Side-chain substitutions in a minibinder for a TetR family regulator

The target, a TetR family transcriptional regulator from Actinomycetes, has the sequence MLHRHFTDFDAFLAELILDRVRGIEDRTTTLRAAAGTGSVVDNLVDALQDLFGPVTVAIVALITFRDGLRARLREAGLTGIPLAMQGTAMIAAYLTAERKLRRLAGDADIDTLAPTLVGAGHLLFADRTIAPPQTAAVRKMVTTVIAGALRPLPS

The 93-residue starting binder has the sequence SKEEKKEKFKRKKEKVMKRLDKVEKEVDSLIEKIKDDEEFKKLYEDLKDLKKFIEVLRSDLEKVEGNVGFPEAIDEILDLIEKYLKSVKEEIS

Backbone model:
Amino acid sequence: MLHRHFTDFDAFLAELILDRVRGIEDRTTTLRAAAGTGSVVDNLVDALQDLFGPVTVAIVALITFRDGLRARLREAGLTGIPLAMQGTAMIAAYLTAERKLRRLAGDADIDTLAPTLVGAGHLLFADRTIAPPQTAAVRKMVTTVIAGALRPLPS
Amino acid sequence: SKEEKKEKFKRKKEKVMKRLDKVEKEVDSLIEKIKDDEEFKKLYEDLKDLKKFIEVLRSDLEKVEGNVGFPEAIDEILDLIEKYLKSVKEEIS
């Protein structure tokens, strides 16, 4: 019985997705530790490229047509776009750390910025005609989204 | 250095491309072995979808020019695929 479940492709795919979800806590710790170093834009670009790497995009291409996979993910508490909720929490935690360090404006609306970055990131990476996007395209999107929240330094 | 990072990325990309080729040949061999076997019809369809998944990974890797984490992510996926294929081979032997 257990050996047949082990050869089930939807079980394999679900395990792969759940393993990546569990890994987001470690990635969140790493990203938060980067707060105060480098540029906010570059740290966000790196985080989005890691979150929406080829594994995530390739999996989304298969989820649409595999009812068994979607059912298994729902049973594990995952709905919609894989990693989106966990990725939003990761980005929010990082932006909160940067706001505390005053690298973002004190009134930066992180509850809107984080899901905006993740949603726009998902759309950019999901376009298979030019995917994966060039780093410059990801950087342009991030810069545009967070420009109003960056804390200018007195010159 | 920037040139050193570019060479390291190129070498890793080439290594992962070769590994993708090896895994894809393994999948093709399994598909051929079971293609006319009614007992393994579902497995046959699953292996065809796995082949399409590998093709997407290859296409994306071919297009990437400087994301240092990208080939490592595919390497990790290939570890899991090989574990799955080991189970498949045990099932059909």
């Amino acid at each position: 019985m257990l050996h047949r479940h082990f050869t089930d492709f939807d079980a394999f795919l679900a395990e792969l997705i759940l393993d990546r979800v569990r890994g987001i806590e470690d990635r969140t710790t790493t990203l938060r530790a980067a707060a105060g170093t480098g540029s906010v834009v570059d740290n966000l670009v790196d985080a989005l490229q890691d979150l929406f790497g080829p594994v995530t995009v390739a999996i989304v291409a298969l989820i649409t047509f595999r009812d068994g996979l979607r059912a298994r993910l729902r049973e594990a508490g995952l709905t919609g776009i894989p990693l989106a909720m966990q990725g939003t929490a990761m980005i929010a935690a990082y932006l909160t750390a940067e706001r505390k360090l005053r690298r973002l404006a004190g009134d930066a609306d992180i509850d809107t910025l984080a899901p905006t970055l993740v949603g726009a990131g998902h759309l950019l990476f999901a376009d298979r005609t030019i995917a994966p996007p060039q780093t410059a395209a990801v950087r342009k999107m991030v810069t545009t989204v967070i420009a109003g929240a960056l804390r200018p330094l007195p010159s | 250095s920037k040139e050193e990072k570019k060479e390291k990325f190129k070498r890793k990309k080439e290594k992962v491309m070769k590994r993708l080729d090896k895994v894809e040949k393994e999948v093709d061999s399994l598909i051929e072995k079971i293609k006319d076997d009614e007992e393994f019809k579902k497995l046959y369809e699953d292996l065809k979808d796995l082949k399409k998944f590998i093709e997407v990974l290859r296409s994306d890797l071919e297009k990437v020019e400087g994301n240092v984490g990208f080939p490592e992510a595919i390497d990790e996926i290939l570890d899991l695929i090989e574990k799955y294929l080991k189970s498949v081979k045990e099932e059909i032997s």

The site is largely helical. The binder's second helix runs from target Phe9 and Arg66, across Leu62, Ile59 and Ala58, to Pro54 and a loop bearing Arg128 and Pro132. Its third helix covers target Val55, Leu16 and Phe12 and reaches Phe6 and Thr7 near the N-terminus. All structures and effects described here come from computer models, and none has been measured. Each mutant is compared with the parent, the best design up to that point.

The first mutant carries Glu91→Lys, near the end of the third helix, where glutamate rests against target Thr7. Predicted affinity is about unchanged. Lysine hydrogen-bonds to the Thr7 backbone, but this peripheral position seems indifferent to charge. The parent stays.

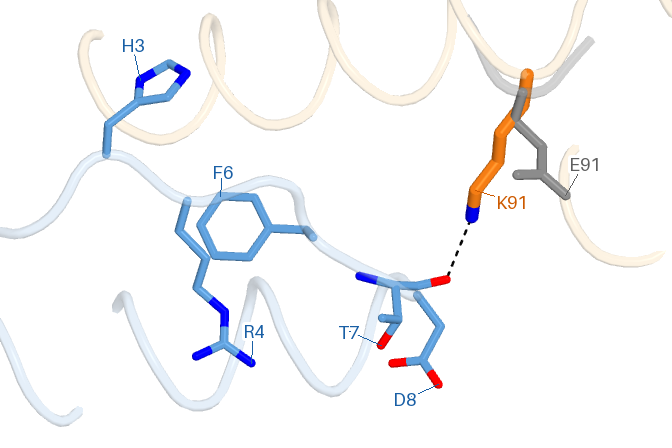
Glu91→Lys near target Phe6, Thr7 and Asp8, with the old side chain gray, the new one orange and target residues blue. Here and below, any dashes link polar atoms that lie close in one sampled model; the discussion ignores those that don't recur across predictions.

Val56→Asp changes a second-helix residue that lies against target Ala58. The calculation strongly disfavors it and finds no reliable binding mode. Burying a carboxylate against a methyl group probably costs hydration with nothing in return.

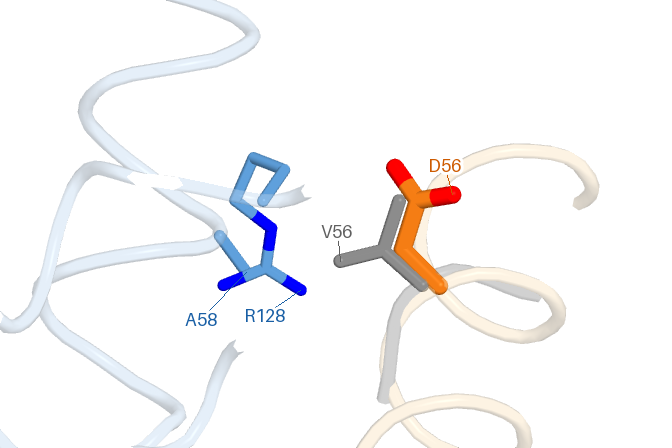
Val56→Asp overlaid on the parent's pose, with target Ala58 and Arg128.

Leu50→Trp enlarges a second-helix side chain in contact with target Phe9. This mutant ranks far worse, and its placement is uncertain. The indole may be too bulky for the space leucine fills.

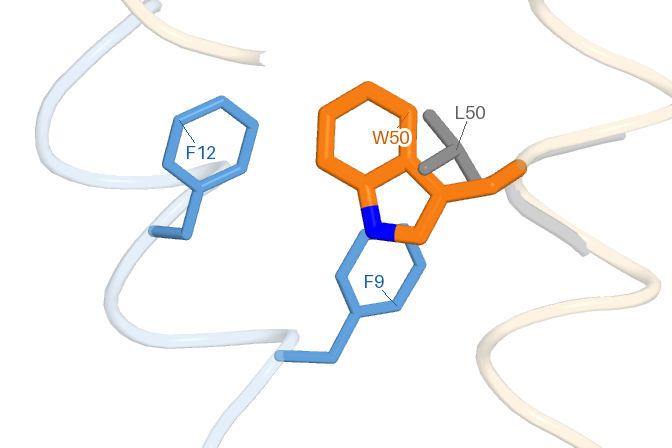
Leu50→Trp beside target Phe9 and Phe12.

Asp46→Glu, Asp49→Phe and Leu57→Val come together in the second helix. Both aspartates touch target Phe9 and form salt bridges with Arg66, while Leu57 grazes Pro54 and Ala58. Predicted affinity falls sharply, leaving no dependable model of the complex. Disturbed pairing with Arg66 is a plausible cause, though the substitutions cannot be judged separately.

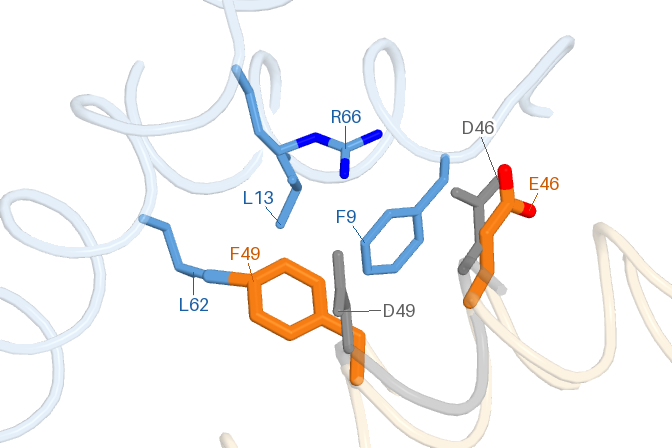
Asp46→Glu and Asp49→Phe with target Phe9, Leu13, Leu62 and Arg66.

Asp60→Gln replaces a second-helix residue that touches target Pro54 and Pro132 and pairs with Arg128. The mutant is a better predicted binder and becomes the parent. Glutamine gives up the salt bridge but keeps both prolines, adds Val57 and Ala131, and hydrogen-bonds to the backbone of Arg128 and Thr129. A longer, neutral amide, able to donate hydrogen bonds, appears to suit this partly nonpolar spot.

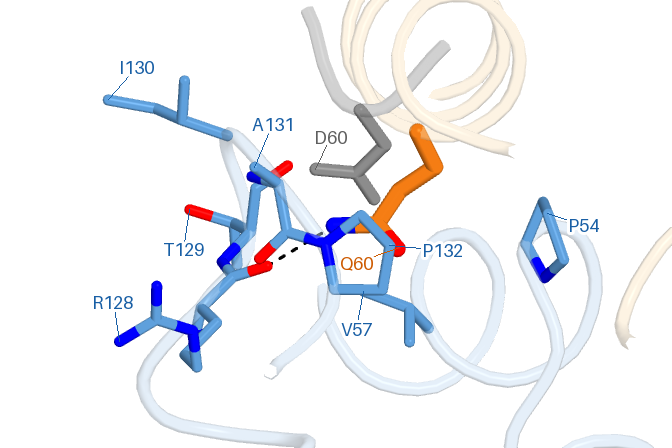
Asp60→Gln among target Pro54, Val57 and the loop from Arg128 to Pro132.

The next mutant combines Asp46→Ser, Asp49→Ser and Leu61→Phe. The aspartates pair with target Arg66, and Leu61 leans on Pro54. It ranks far worse, with no trustworthy docked arrangement. Serine cannot balance the arginine's charge, although the larger residue at 61 could also contribute.

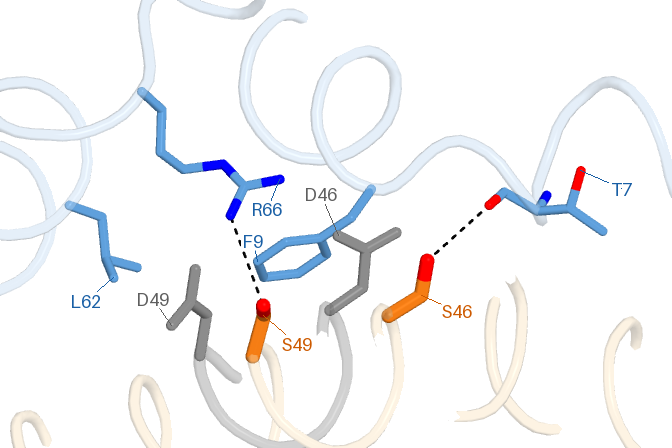
Asp46→Ser and Asp49→Ser near target Phe9, Leu62 and Arg66.

Glu3→Ala lies in the first helix, which is away from the interface. The ranking hardly moves, and the parent is retained. Alanine makes no lasting contact either.

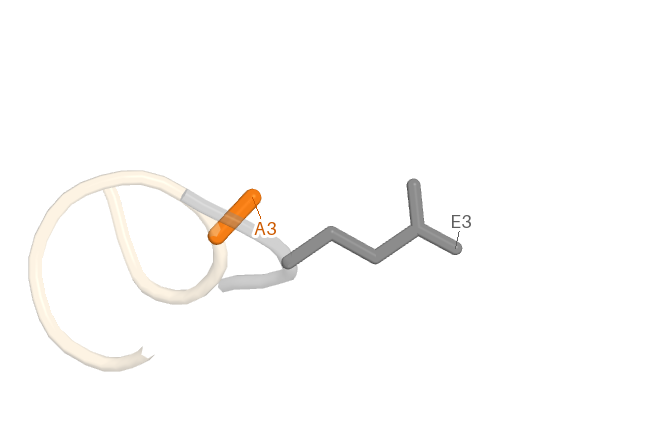
Glu3→Ala, with no target residue close enough to draw.

Val64→Ile adds a carbon to a loop residue that brushes target Pro54. The calculation has no real preference, so valine stays. Isoleucine also skims Pro132, probably too lightly to matter.

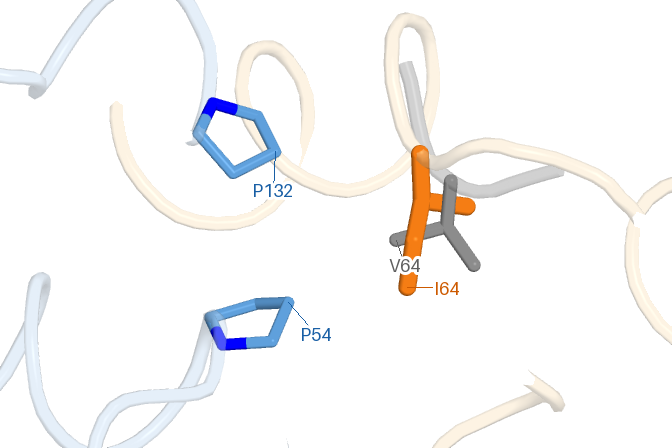
Val64→Ile near target Pro54 and Pro132.

Asp46→Lys reverses the charge of a residue touching target Phe9 and paired with Arg66. The result is a much poorer predicted binder with no well-defined pose. Attraction to Arg66 presumably becomes repulsion, with binder Lys42 already close by. Here a change at 46 is enough by itself to undo the modelled interface.

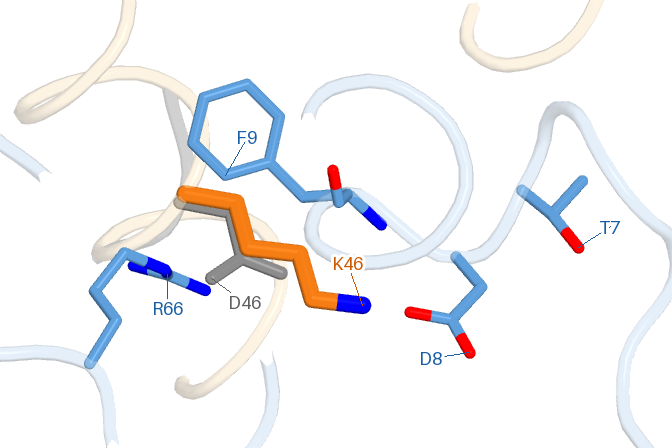
Asp46→Lys overlaid on the parent's pose, with target Phe9 and Arg66.

Glu90→Tyr alters a position late in the third helix that has no stable target contact. Predicted affinity stays level, and the substitution is dropped. The ring finds no steady partner either.

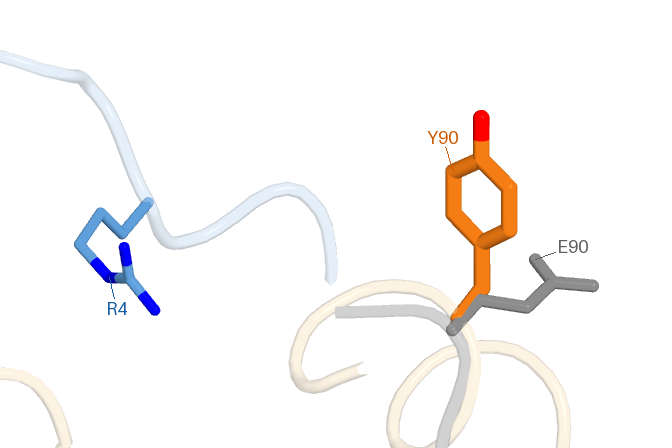
Glu90→Tyr near target Arg4.

Ala73→Glu, Leu80→Trp and Lys86→Glu all lie in the third helix. Of the old residues, only Leu80 engages the target, at Phe12 and Leu16. Predicted affinity rises, and all three pass into the new parent. Tryptophan keeps leucine's partners and extends to Glu15 and Asp19, Glu73 forms salt bridges with Arg20 and Arg27, and Glu86 stays free. Broader burial and charge pairing may both help, but their shares are unknown.

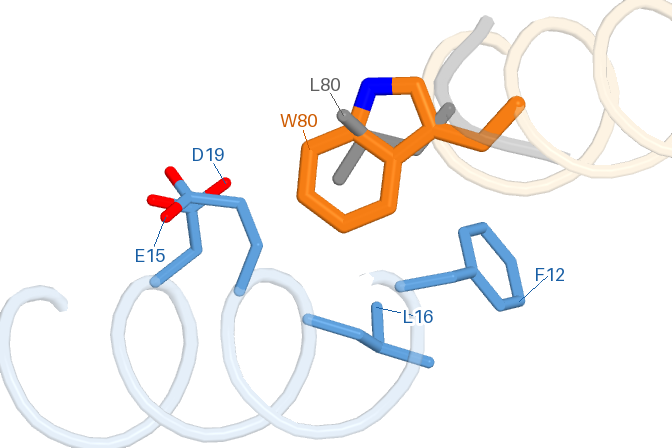
Leu80→Trp against target Phe12, Glu15, Leu16 and Asp19.

Leu57→Phe changes a second-helix residue now nestled against target Pro54 and Val55. The mutant is heavily disfavored by the calculation. The ring keeps those contacts and adds Ala58, while binder Pro71 loses Val55. These small shifts do not explain so large a penalty, though crowding is possible.

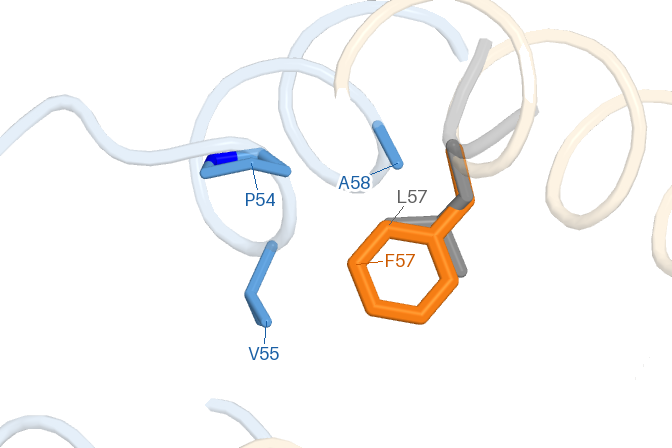
Leu57→Phe beside target Pro54, Val55 and Ala58.

Glu39→Ile, Gln60→Leu and Leu61→Met are introduced together. Loop residue Glu39 has no regular partner, Gln60 touches target Pro54 and Pro132, and Leu61 touches Pro54. The mutant ranks worse and is set aside. Ile39 just reaches Phe6, Met61 keeps Pro54, and Leu60 meets Pro54 and Val57 but leaves Pro132. Binder Phe53, Val56 and Leu57 also lose contacts, suggesting a looser second helix, although no single substitution can be blamed.

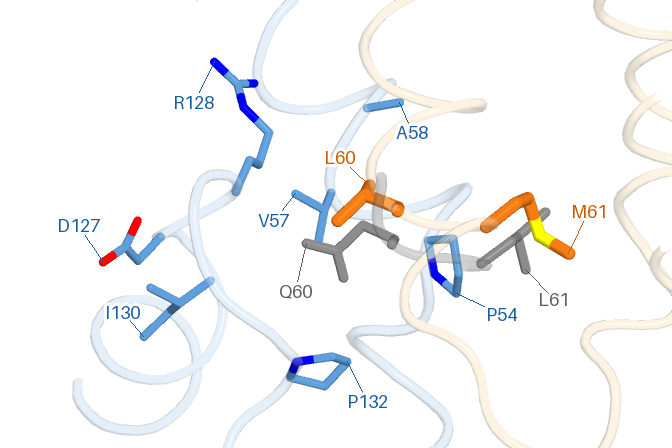
Gln60→Leu and Leu61→Met near target Pro54, Val57 and Pro132.

Glu91→Met revisits the end of the third helix, where glutamate no longer holds a steady contact. The mutant is an equivalent predicted binder, and the parent stands. Methionine settles against target Thr7, a contact probably too exposed to add much.

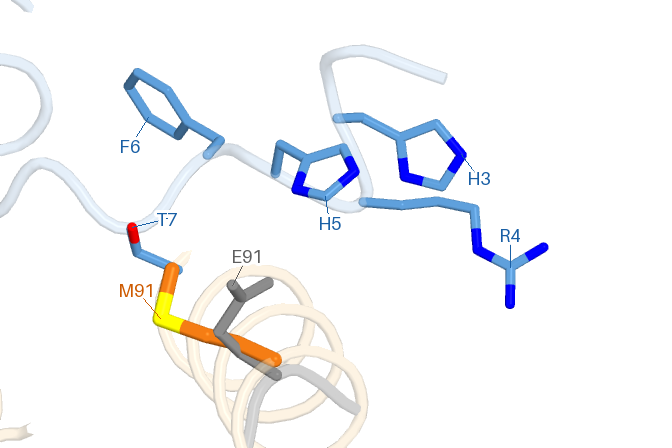
Glu91→Met beside target residues His3 to Thr7.

Lys83→Asp reverses a charge in the third helix, where lysine has no persistent contact in this parent. The calculation favors the mutant, which becomes the parent. Aspartate hydrogen-bonds to target His3 and the Arg4 backbone and forms a salt bridge with Arg4. Binder Trp80 gains Arg4 and Phe6, and Ser87 bonds to His5, though Glu73 releases Arg20. The acid likely anchors a basic N-terminal segment that lysine would repel.

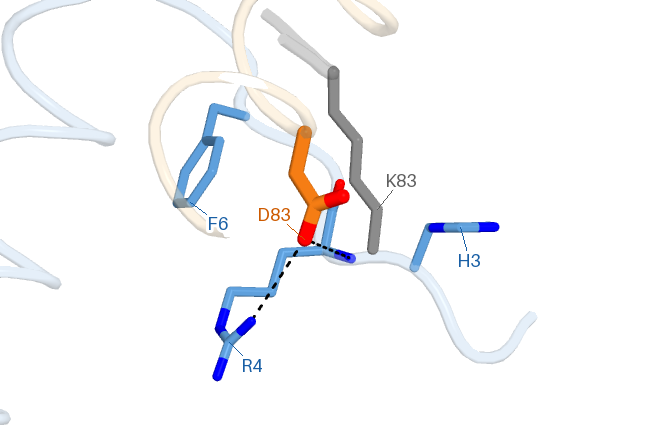
Lys83→Asp with target His3, Arg4 and Phe6.

Glu76→Gln, Trp80→Phe and Asp83→Leu change the same helix. Glu76 pairs with target Arg20 while lying near the like-charged Asp19, Trp80 spans Arg4, Phe6, Phe12, Glu15, Leu16 and Asp19, and Asp83 holds His3 and Arg4. Predicted affinity drops steeply. Gln76 only grazes Asp19, Phe80 gains Leu2 but loses Arg4, Glu15 and Leu16, and Leu83 touches only Leu2. The lost salt bridges and smaller ring may each contribute.

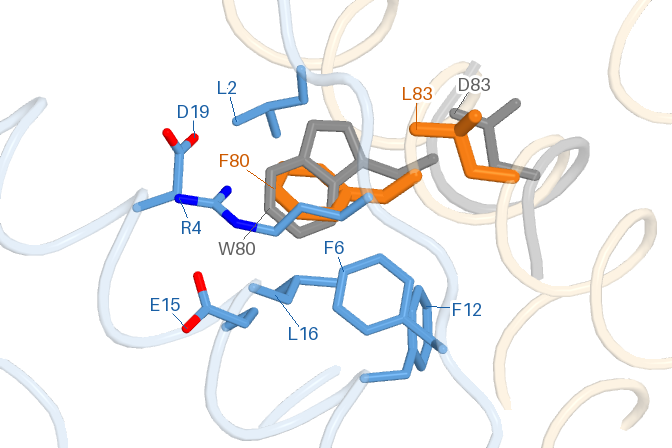
Trp80→Phe and Asp83→Leu near target Leu2, Arg4, Phe6, Phe12 and Leu16.

Glu91→Gln neutralizes a glutamate that still lacks a stable partner. The mutant ranks level with the parent and is not kept. Glutamine makes glancing contact with target Thr7, again suggesting a tolerant position.

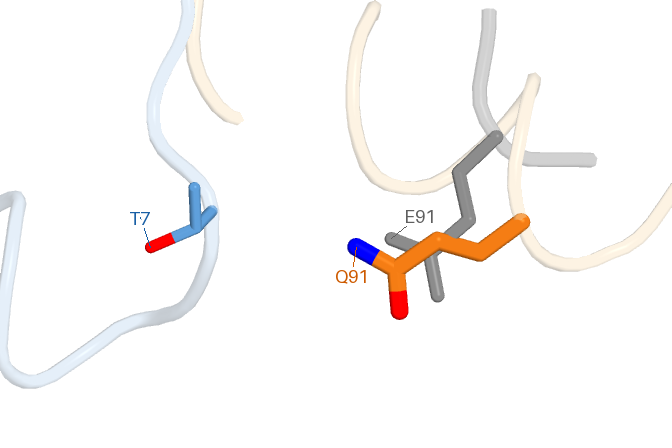
Glu91→Gln near target Thr7.

Lys63→Arg changes the end of the second helix, where lysine lies along target Ala131 and Pro132. Predicted affinity is essentially the same, so lysine remains. Arginine trades Pro132 for Ile130, apparently an even exchange.

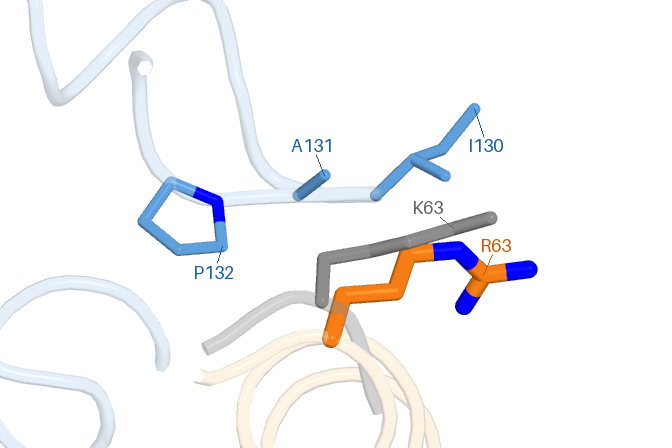
Lys63→Arg beside target Ile130, Ala131 and Pro132.

The best design is the Lys83→Asp mutant, which also inherits Asp60→Gln, Ala73→Glu, Leu80→Trp and Lys86→Glu. It is a far better predicted binder than the start, with a confidently modelled interface. Its sequence is SKEEKKEKFKRKKEKVMKRLDKVEKEVDSLIEKIKDDEEFKKLYEDLKDLKKFIEVLRSQLEKVEGNVGFPEEIDEILDWIEDYLESVKEEIS

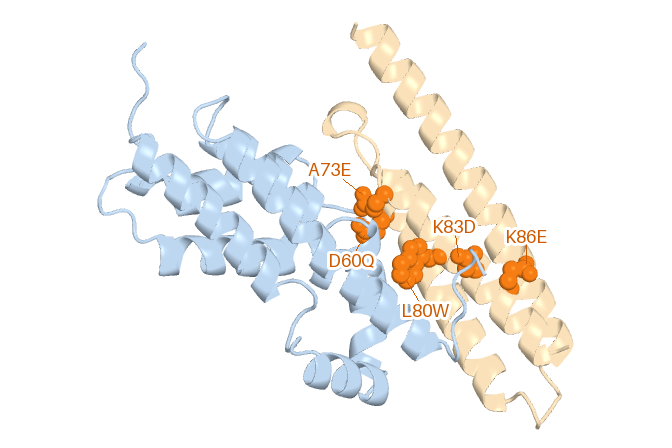
The final complex, with the target pale blue, the binder pale orange and side chains that differ from the start as orange spheres.

Against this target, the predictions favor a closely fitted nonpolar center bordered by acidic residues. In the binder's second helix, Leu50 meets target Phe9, and Phe53, Val56 and Leu57 cover the surface from Pro54 to Leu62. Aromatic rings at 50 or 57 and an acid at 56 are strongly disfavored. The aspartates at 46 and 49 are best kept facing target Arg66, with a positive charge at 46 especially to be avoided. Position 60 favors glutamine, whose amide can reach the target's loop backbone, at Ile130 in the final model.

In the third helix, the predictions favor aspartate at binder position 83, facing target His3 and Arg4. Tryptophan at 80, beside Tyr84 over target Phe6 and Phe12, and glutamate at 76, facing Arg20, also belong to the preferred interface, though neither was varied alone. Glu73 and Glu86 make no steady contact in the final model, so their value is uncertain. The substitutions tried at binder positions 3, 63, 64, 90 and 91 barely alter predicted affinity, even when they add a contact at the rim.